# Side-chain changes at a minibinder interface with a PqqD family protein

A binder for this site on the HPr-rel-A system PqqD family protein from Bacteroidota has to satisfy two kinds of chemistry. An exposed strand offers backbone hydrogen bonds, while the neighbouring helices mix hydrophobic side chains with acidic ones that are costly to bury unpaired. All structures and effects on binding described here were computed predictions, not measurements.

Target sequence: MKINENLAISESGFLFNPSTGESFTVNPIGAEIIELMKEGKTEAEISEKIIKSYEVDIKTLQKDLHDFSEILRHHQLLDQYEETKN

Starting minibinder, 93 residues: MKKVRATMKIPKSPSPNDTLEVSVEMEIPDDVKVENAFVVPNFDKKDKILTVTLYDFKTEKKIGTVEIKDIDSDKIRDRIFLMSHGQTIEEIN

Predicted structure:
Amino acid sequence: MKINENLAISESGFLFNPSTGESFTVNPIGAEIIELMKEGKTEAEISEKIIKSYEVDIKTLQKDLHDFSEILRHHQLLDQYEETKN
Amino acid sequence: MKKVRATMKIPKSPSPNDTLEVSVEMEIPDDVKVENAFVVPNFDKKDKILTVTLYDFKTEKKIGTVEIKDIDSDKIRDRIFLMSHGQTIEEIN
Repeated sequence: MKINENLAISESGFLFNPSTGESFTVNPIGAEIIELMKEGKTEAEISEKIIKSYEVDIKTLQKDLHDFSEILRHHQLLDQYEETKN
Repeated sequence: MKKVRATMKIPKSPSPNDTLEVSVEMEIPDDVKVENAFVVPNFDKKDKILTVTLYDFKTEKKIGTVEIKDIDSDKIRDRIFLMSHGQTIEEIN
């Protein structure tokens, strides 16, 4: 998955999507996740890095990371990857 | 000092209707322009405290923070990553 290349993020967690004109805020760990997504990290790679830095349960982290990614996709903050089977 | 009310929506799941609406009041310096401010929520699962921090967009400095204790965390208890949208900040008396 990949963050929309037009998404602007500040150090304080402010997000702006110029394609939609919508603004958002994320907490500090959410901002860290978005930076890792910009680097092209997978959910598995992101989970591994977060578990090293924070005291969180791995099952809770994996579920919340998936849900967070879907929330970002719903707000058009992720690039759409069209899966072609032809 | 002046009093402001900040309102925001925090998604609890990927479902667009599954959101927690949060409203907080805080006092900020008189010279802060609310049109230059935004709020960031964070939930501490350990202490079950939701914090709402107000920042100045231009300086990125923290202007103020409010803690909400004893929040029923069922709505956000599994949220490590918080996002908010639909923010409004208005001066009140």

Initially, binder residues 79 to 85 ran from the target's helices to its strand around Thr25, while binder Phe38, Tyr55 and Phe57 covered target Ser12 and Phe14. Each round changed the best binder so far, termed the parent, and was compared with it.

## Round 1: Phe81Tyr and Ser84Ile

For the Phe81Tyr/Ser84Ile variant, predicted binding was far worse. In the parent, Phe81 lay among target Ile29, Ile33, Leu61, Leu65 and Phe68, and Ser84 hydrogen-bonded to target Thr25 through both backbone and side chain. The variant could not be placed reliably, so neither the added ring hydroxyl nor the branched replacement for serine could be singled out.

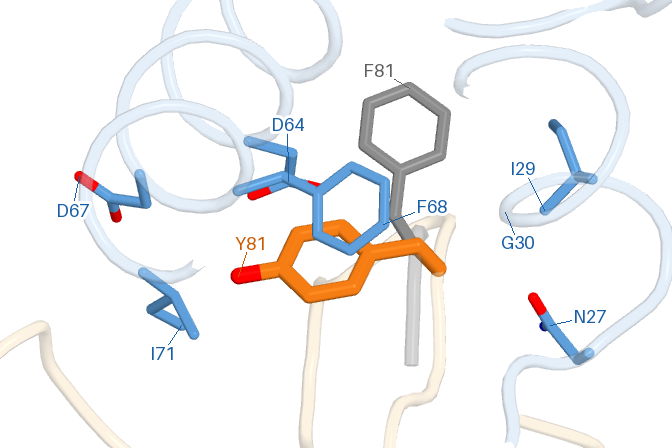
Phe81Tyr near target Ile29, Asp64 and Phe68, with the old side chain gray, the new one orange and target residues blue. The close-ups each come from a single predicted structure, whose polar contacts are dashed; the discussion ignores those that don't recur across predictions.

## Round 2: Ser84Lys and Gln87Arg

After Ser84Lys and Gln87Arg, the binder showed a loss in predicted affinity. Both original residues, one in a strand and one in a loop, had hydrogen-bonded to target Thr25. Long, positively charged replacements may have been unable to reproduce those bonds, although the modelled complex was too uncertain to tell.

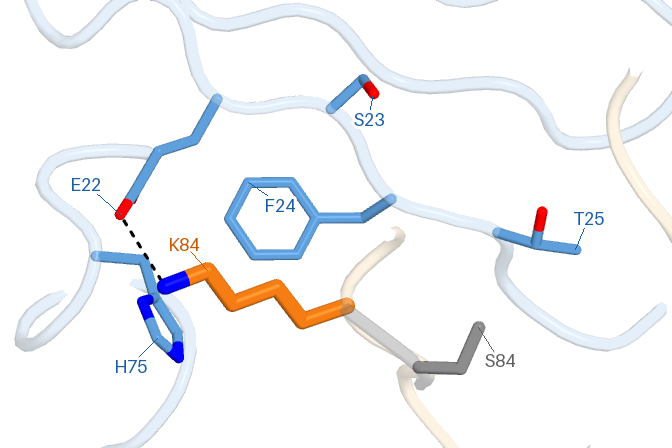
Ser84Lys beside target Glu22, Ser23, Phe24 and Thr25.

## Round 3: Pro41Arg and Ser84Trp

The Pro41Arg/Ser84Trp variant, modelled with the target, was seemingly a far weaker binder. Pro41 had only grazed target Thr25 and Asn27, and no dependable arrangement emerged for the new residues. Three unfavorable variants now shared the loss of Ser84, suggesting that the strand pairing needed a small hydroxyl side chain.

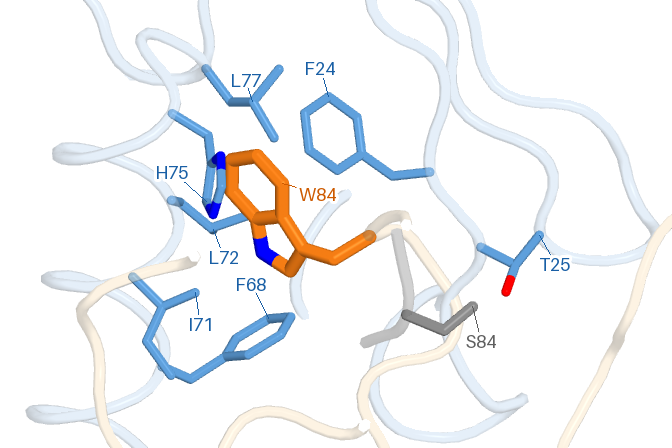
Ser84Trp laid onto the parent's pose, near target Phe24, Thr25 and His75.

## Round 4: Pro11Ile, Asn42Asp and Lys75Glu

With Pro11Ile, Asn42Asp and Lys75Glu, the interface was predicted to bind better. In the binder's first strand, Ile11 kept proline's contact with target Ile71 and also reached target His75. Asp42 preserved the hydrogen bond to target Asn27 and added contact with Pro28 beside it, whereas binder position 75 had no consistent partner before or after.

Elsewhere, binder Pro14 shifted from target Asp67 to Ile71, binder His85 left target His75, and binder Gln87 lost its bond to target Thr25. Broader packing at positions 11 and 42 plausibly outweighed these losses, and all three changes were carried forward.

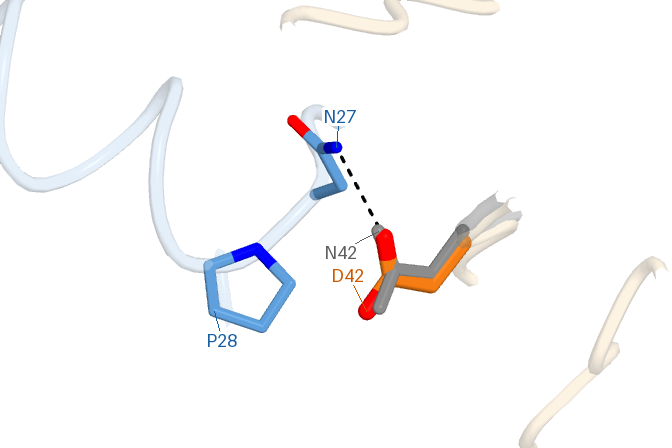
Asn42Asp beside target Asn27 and Pro28.

## Round 5: Phe57Asp and Glu60Arg

After Phe57Asp and Glu60Arg, computed affinity was about level with that of the parent, which was retained. Asp57 gave up the ring's contact with target Phe14, and Arg60 merely brushed target Ser12, to which glutamate had hydrogen-bonded. This binder loop apparently contributed little net stability.

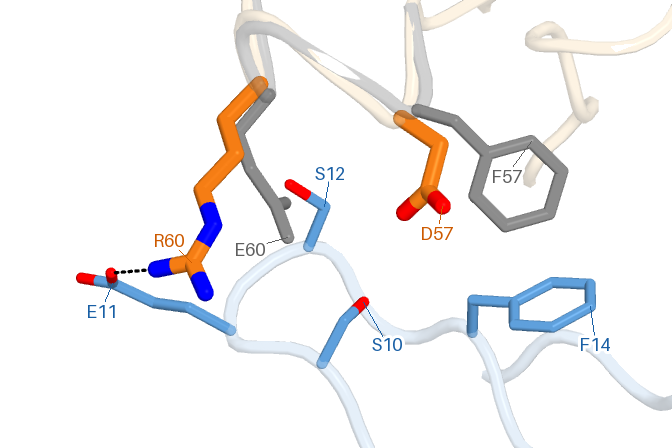
Glu60Arg and Phe57Asp near target Glu11, Ser12 and Phe14.

## Round 6: Pro14Val and Met83Ile

Modelled in complex, the Pro14Val/Met83Ile variant appeared to be a stronger binder. Val14 retained the loop's contacts with target Glu70 and Ile71 and its backbone bond to target His74, against which it now also rested. Ile83 stayed against target Phe24, Val26 and Phe68, though without methionine's reach to target Leu72. Isoleucine favors strands and has less flexibility to lose on binding, which may have helped, but the effects were not separated. Both changes entered the parent.

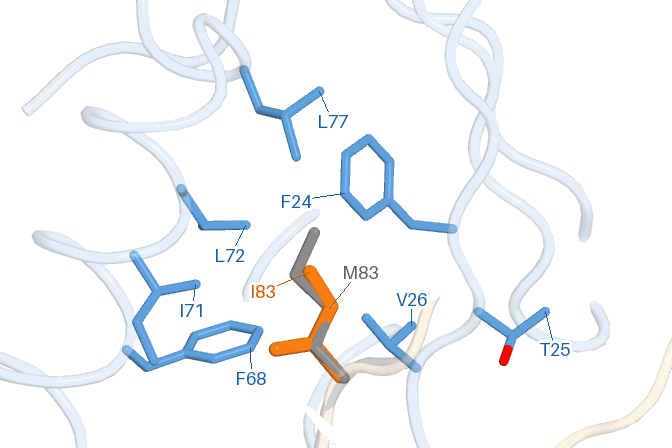
Met83Ile among target Phe24, Val26, Phe68 and Leu72.

## Round 7: Val39Ala and Phe81Met

For the Val39Ala/Phe81Met variant, predicted binding was essentially unchanged, and neither change was kept. Position 39 bonded to target Thr25 through its backbone, which alanine preserved. Met81 lost target Ile29 and Leu61 but gained Gly30 and retained the other contacts there, so a flexible hydrophobic chain seemed an adequate substitute for the ring.

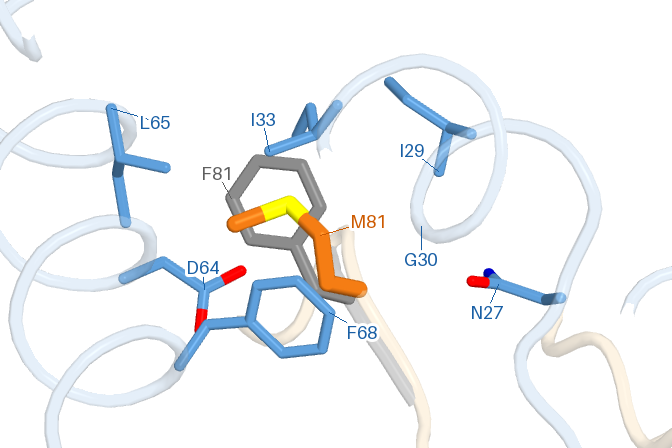
Phe81Met among target Gly30, Ile33, Leu65 and Phe68.

## Round 8: Phe57Leu, Glu60Ile and Gln87Lys

Phe57Leu, Glu60Ile and Gln87Lys brought a large loss in predicted affinity. Leu57 still met target Phe14, but Ile60 lost the hydrogen bonds to target Ser12, and Lys87 lacked even glutamine's marginal contacts. Binder Ile83 gained target Ile71, while binder Ser84 lost its side-chain bond to target Thr25. Since the Ser12 bonds had been dispensable in round 5, the disturbance near Thr25 was a plausible, though unproven, cause.

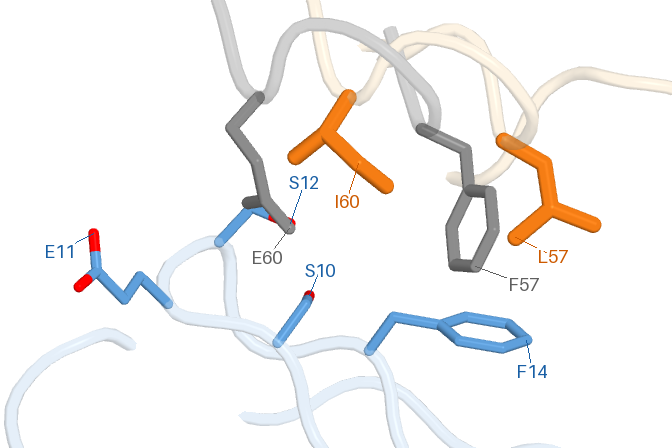
Glu60Ile and Phe57Leu near target Ser10, Ser12 and Phe14.

## Round 9: Phe81Leu and Gln87Glu

The modelled Phe81Leu/Gln87Glu variant was seemingly a weaker binder. Leu81 retained most hydrophobic neighbours but lost target Leu61 and the backbone bond to target Asp64. Glu87 remained at the fringe of target Thr25, and binder Ile83 again gained target Ile71. Either a poorer fit of the shorter, branched leucine or the new charge could have been responsible.

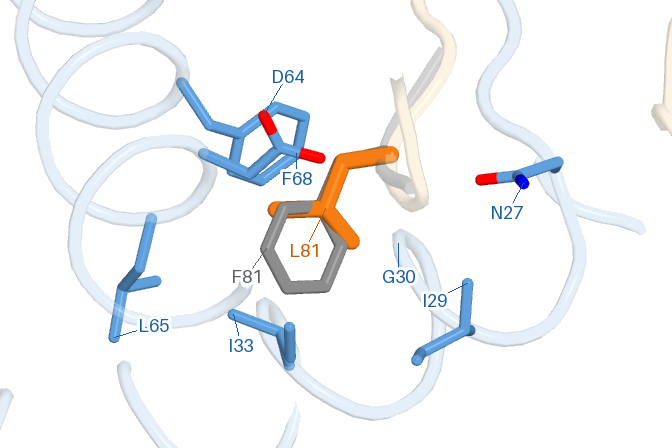
Phe81Leu among target Ile29, Ile33, Asp64 and Phe68.

## Round 10: Glu60Asn and Ile80Leu

With Glu60Asn and Ile80Leu, the interface was predicted to bind much as before, and the parent stood. Asn60 made no hydrogen bonds to target Ser12. Leu80 kept its backbone bonds and its contacts with target Ile29 and Val56, but lost target Thr60 and Leu61, while binder Phe81 lost its bond to target Asp64. That bond alone was therefore unlikely to explain round 9.

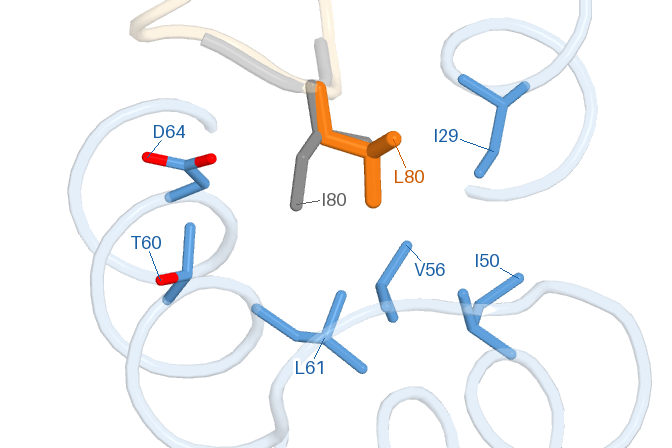
Ile80Leu near target Ile29, Val56, Thr60 and Leu61.

## Round 11: Val40Ala, Phe57Asn and Arg79Lys

After Val40Ala, Phe57Asn and Arg79Lys, the binder showed approximate parity in computed affinity, and the changes were set aside. Ala40 still reached target Thr25, Asn57 lost target Phe14, and Lys79 formed a salt bridge with target Asp64, which the parent's arginine had only skimmed. These effects may have cancelled, or each may have been small.

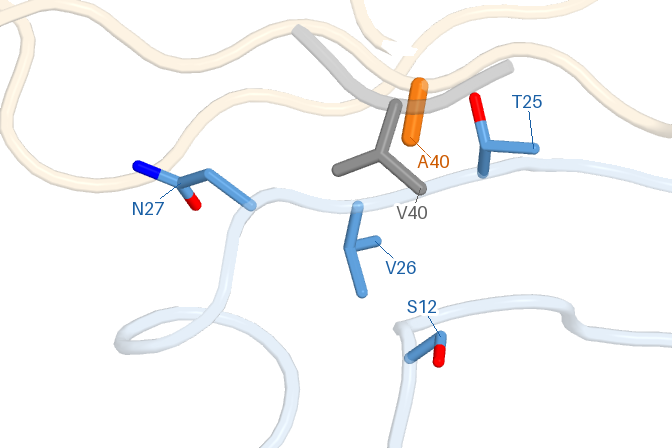
Val40Ala beside target Ser12, Thr25 and Asn27.

## Round 12: Phe81Tyr, Leu82Gln and His85Gln

The Phe81Tyr/Leu82Gln/His85Gln variant, modelled with the target, appeared to bind more strongly and became the parent. Tyr81 left target Ile29, Ile33, Leu61 and Leu65 and lay against target Asp64, Phe68 and Ile71, perhaps sparing its hydroxyl from burial. Gln82 kept the backbone bonds to target Asn27 and added a side-chain bond that leucine could not make. Gln85 remained against target Phe24, and binder Arg79 gained contact with target Asp64 and a salt bridge to target Asp67.

No single change could be credited. Tyrosine was evidently tolerated here, however, which strengthened the suspicion against Ser84Ile in round 1.

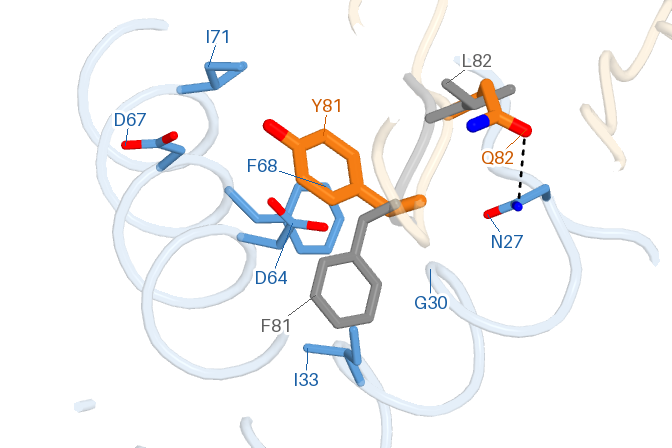
Phe81Tyr and Leu82Gln near target Asn27, Asp64, Phe68 and Ile71.

## Round 13: Phe38Leu, Arg79Gln and Tyr81Asn

For the Phe38Leu/Arg79Gln/Tyr81Asn variant, predicted binding was far worse. Leu38 kept target Phe14 but lost Ser12 and Thr25, neutral Gln79 forfeited the salt bridge, and binder Glu60 lost its bonds to target Ser12. Asn81 hydrogen-bonded to target Asp64 but placed a polar amide among target Ile29, Ile33 and Phe68. The cost of stripping water from that amide may have compounded the other losses.

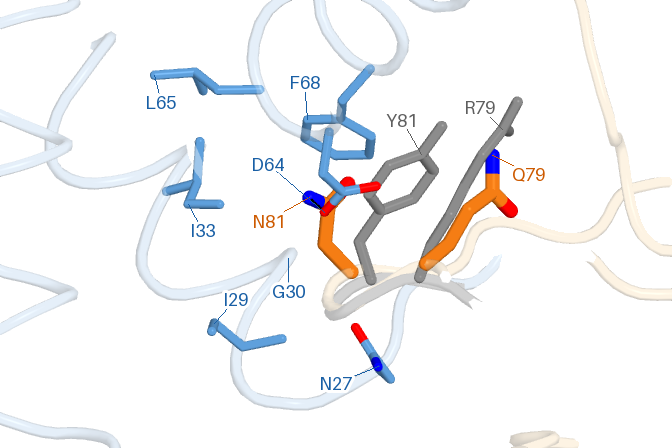
Tyr81Asn and Arg79Gln near target Ile29, Ile33, Asp64 and Phe68.

## Round 14: Tyr55Ser, Ile83Gln and Ser84Leu

After Tyr55Ser, Ile83Gln and Ser84Leu, expected affinity fell sharply. The changes removed a ring that had rested on target Ser12, made polar the residue facing target Phe24, Val26 and Phe68, and eliminated the hydroxyl bonded to target Thr25. As with every earlier replacement of Ser84, the binding geometry was uncertain, so new contacts could not be assigned.

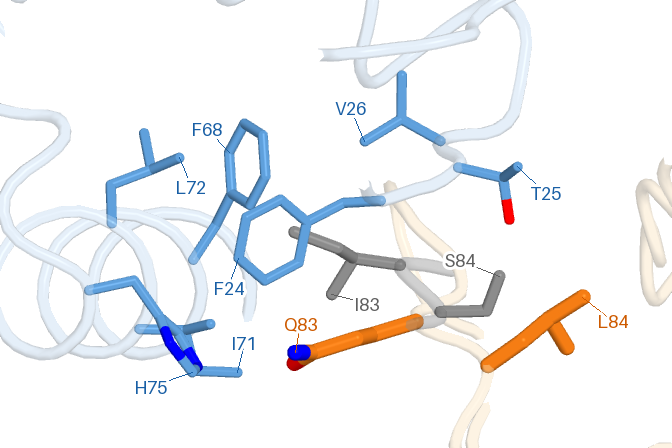
Ile83Gln and Ser84Leu near target Phe24, Thr25, Val26 and Phe68.

## Round 15: Lys12Ile and Asp78Gln

The modelled Lys12Ile/Asp78Gln variant was seemingly no different as a binder and was not adopted. Both loop positions were peripheral: residue 12 scarcely reached target Ile71 in either form, and Gln78 gained only glancing contact with target Thr60 and Asp64. Binder Ile11 lost target His75, Val14 its bond to target His74, and Arg79 its packing against target Asp64, without evident net cost.

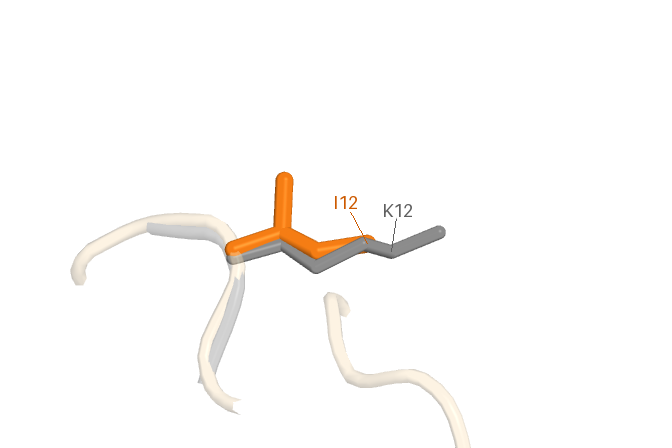
Lys12Ile, with no target residue close enough to be drawn.

## Round 16: Phe38Tyr and Ile83Val

With Phe38Tyr and Ile83Val, the interface was predicted to bind worse. The contacts did not explain this, since both residues kept their partners and Tyr38 added a hydrogen bond to target Ser10. Valine may have filled the hydrophobic patch less completely, or the new bond may not have repaid the hydroxyl's loss of water.

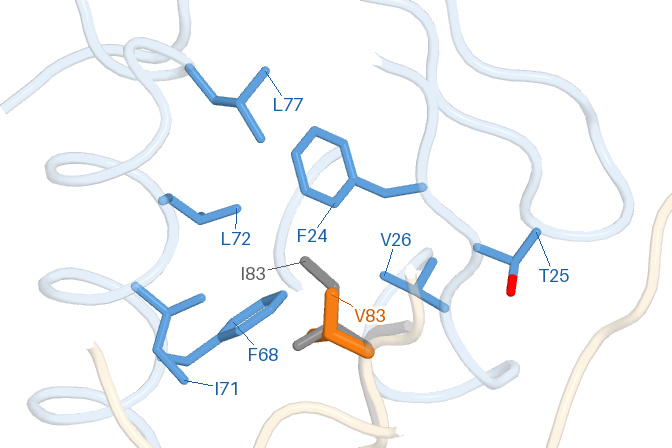
Ile83Val among target Phe24, Val26 and Phe68.

## The resulting design and the target's preferences

The best design came from round 12 and was predicted to bind far better than the start, with a confidently modelled interface. It carried Pro11Ile, Pro14Val, Asn42Asp, Lys75Glu, Phe81Tyr, Leu82Gln, Met83Ile and His85Gln.

Final sequence: MKKVRATMKIIKSVSPNDTLEVSVEMEIPDDVKVENAFVVPDFDKKDKILTVTLYDFKTEKKIGTVEIKDIDSDEIRDRIYQISQGQTIEEIN

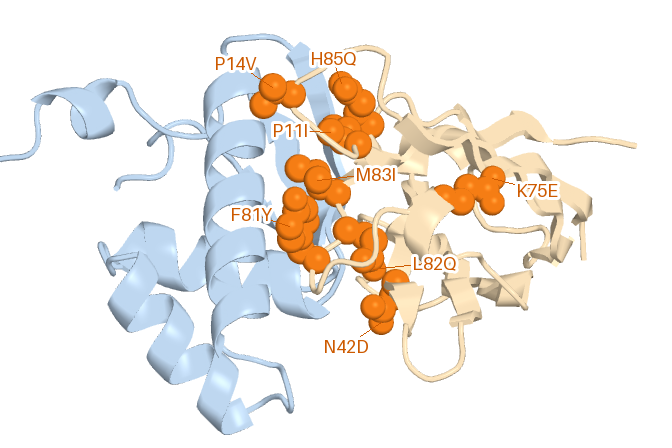
The whole final complex, with the target pale blue, the binder pale orange and side chains that differ from the start as orange spheres.

The predictions favored an interface built on binder residues 80 to 85, with backbone pairing to target Thr25 and Asn27. Within it they favored serine at 84, isoleucine at 83 against target Phe24, Val26 and Phe68, and an aromatic ring at 81, where methionine was also tolerated. The improved designs placed hydrogen-bonding side chains at 42 and 82 beside target Asn27, and branched hydrophobic ones at 11 and 14 along the target helix bearing Ile71. They retained Phe38 over target Ser12, Phe14 and Thr25, and a positive charge at 79 near target Asp64 and Asp67. Binder positions 57 and 60 accepted several polar replacements.

The predictions disfavored variants with a larger residue at 84, glutamine or valine at 83, leucine or asparagine at 81, a replacement for Phe38, or a charge at 87. Because every change had companions, these preferences remain inferences, of which the best supported was to keep the small serine at 84 facing target Thr25.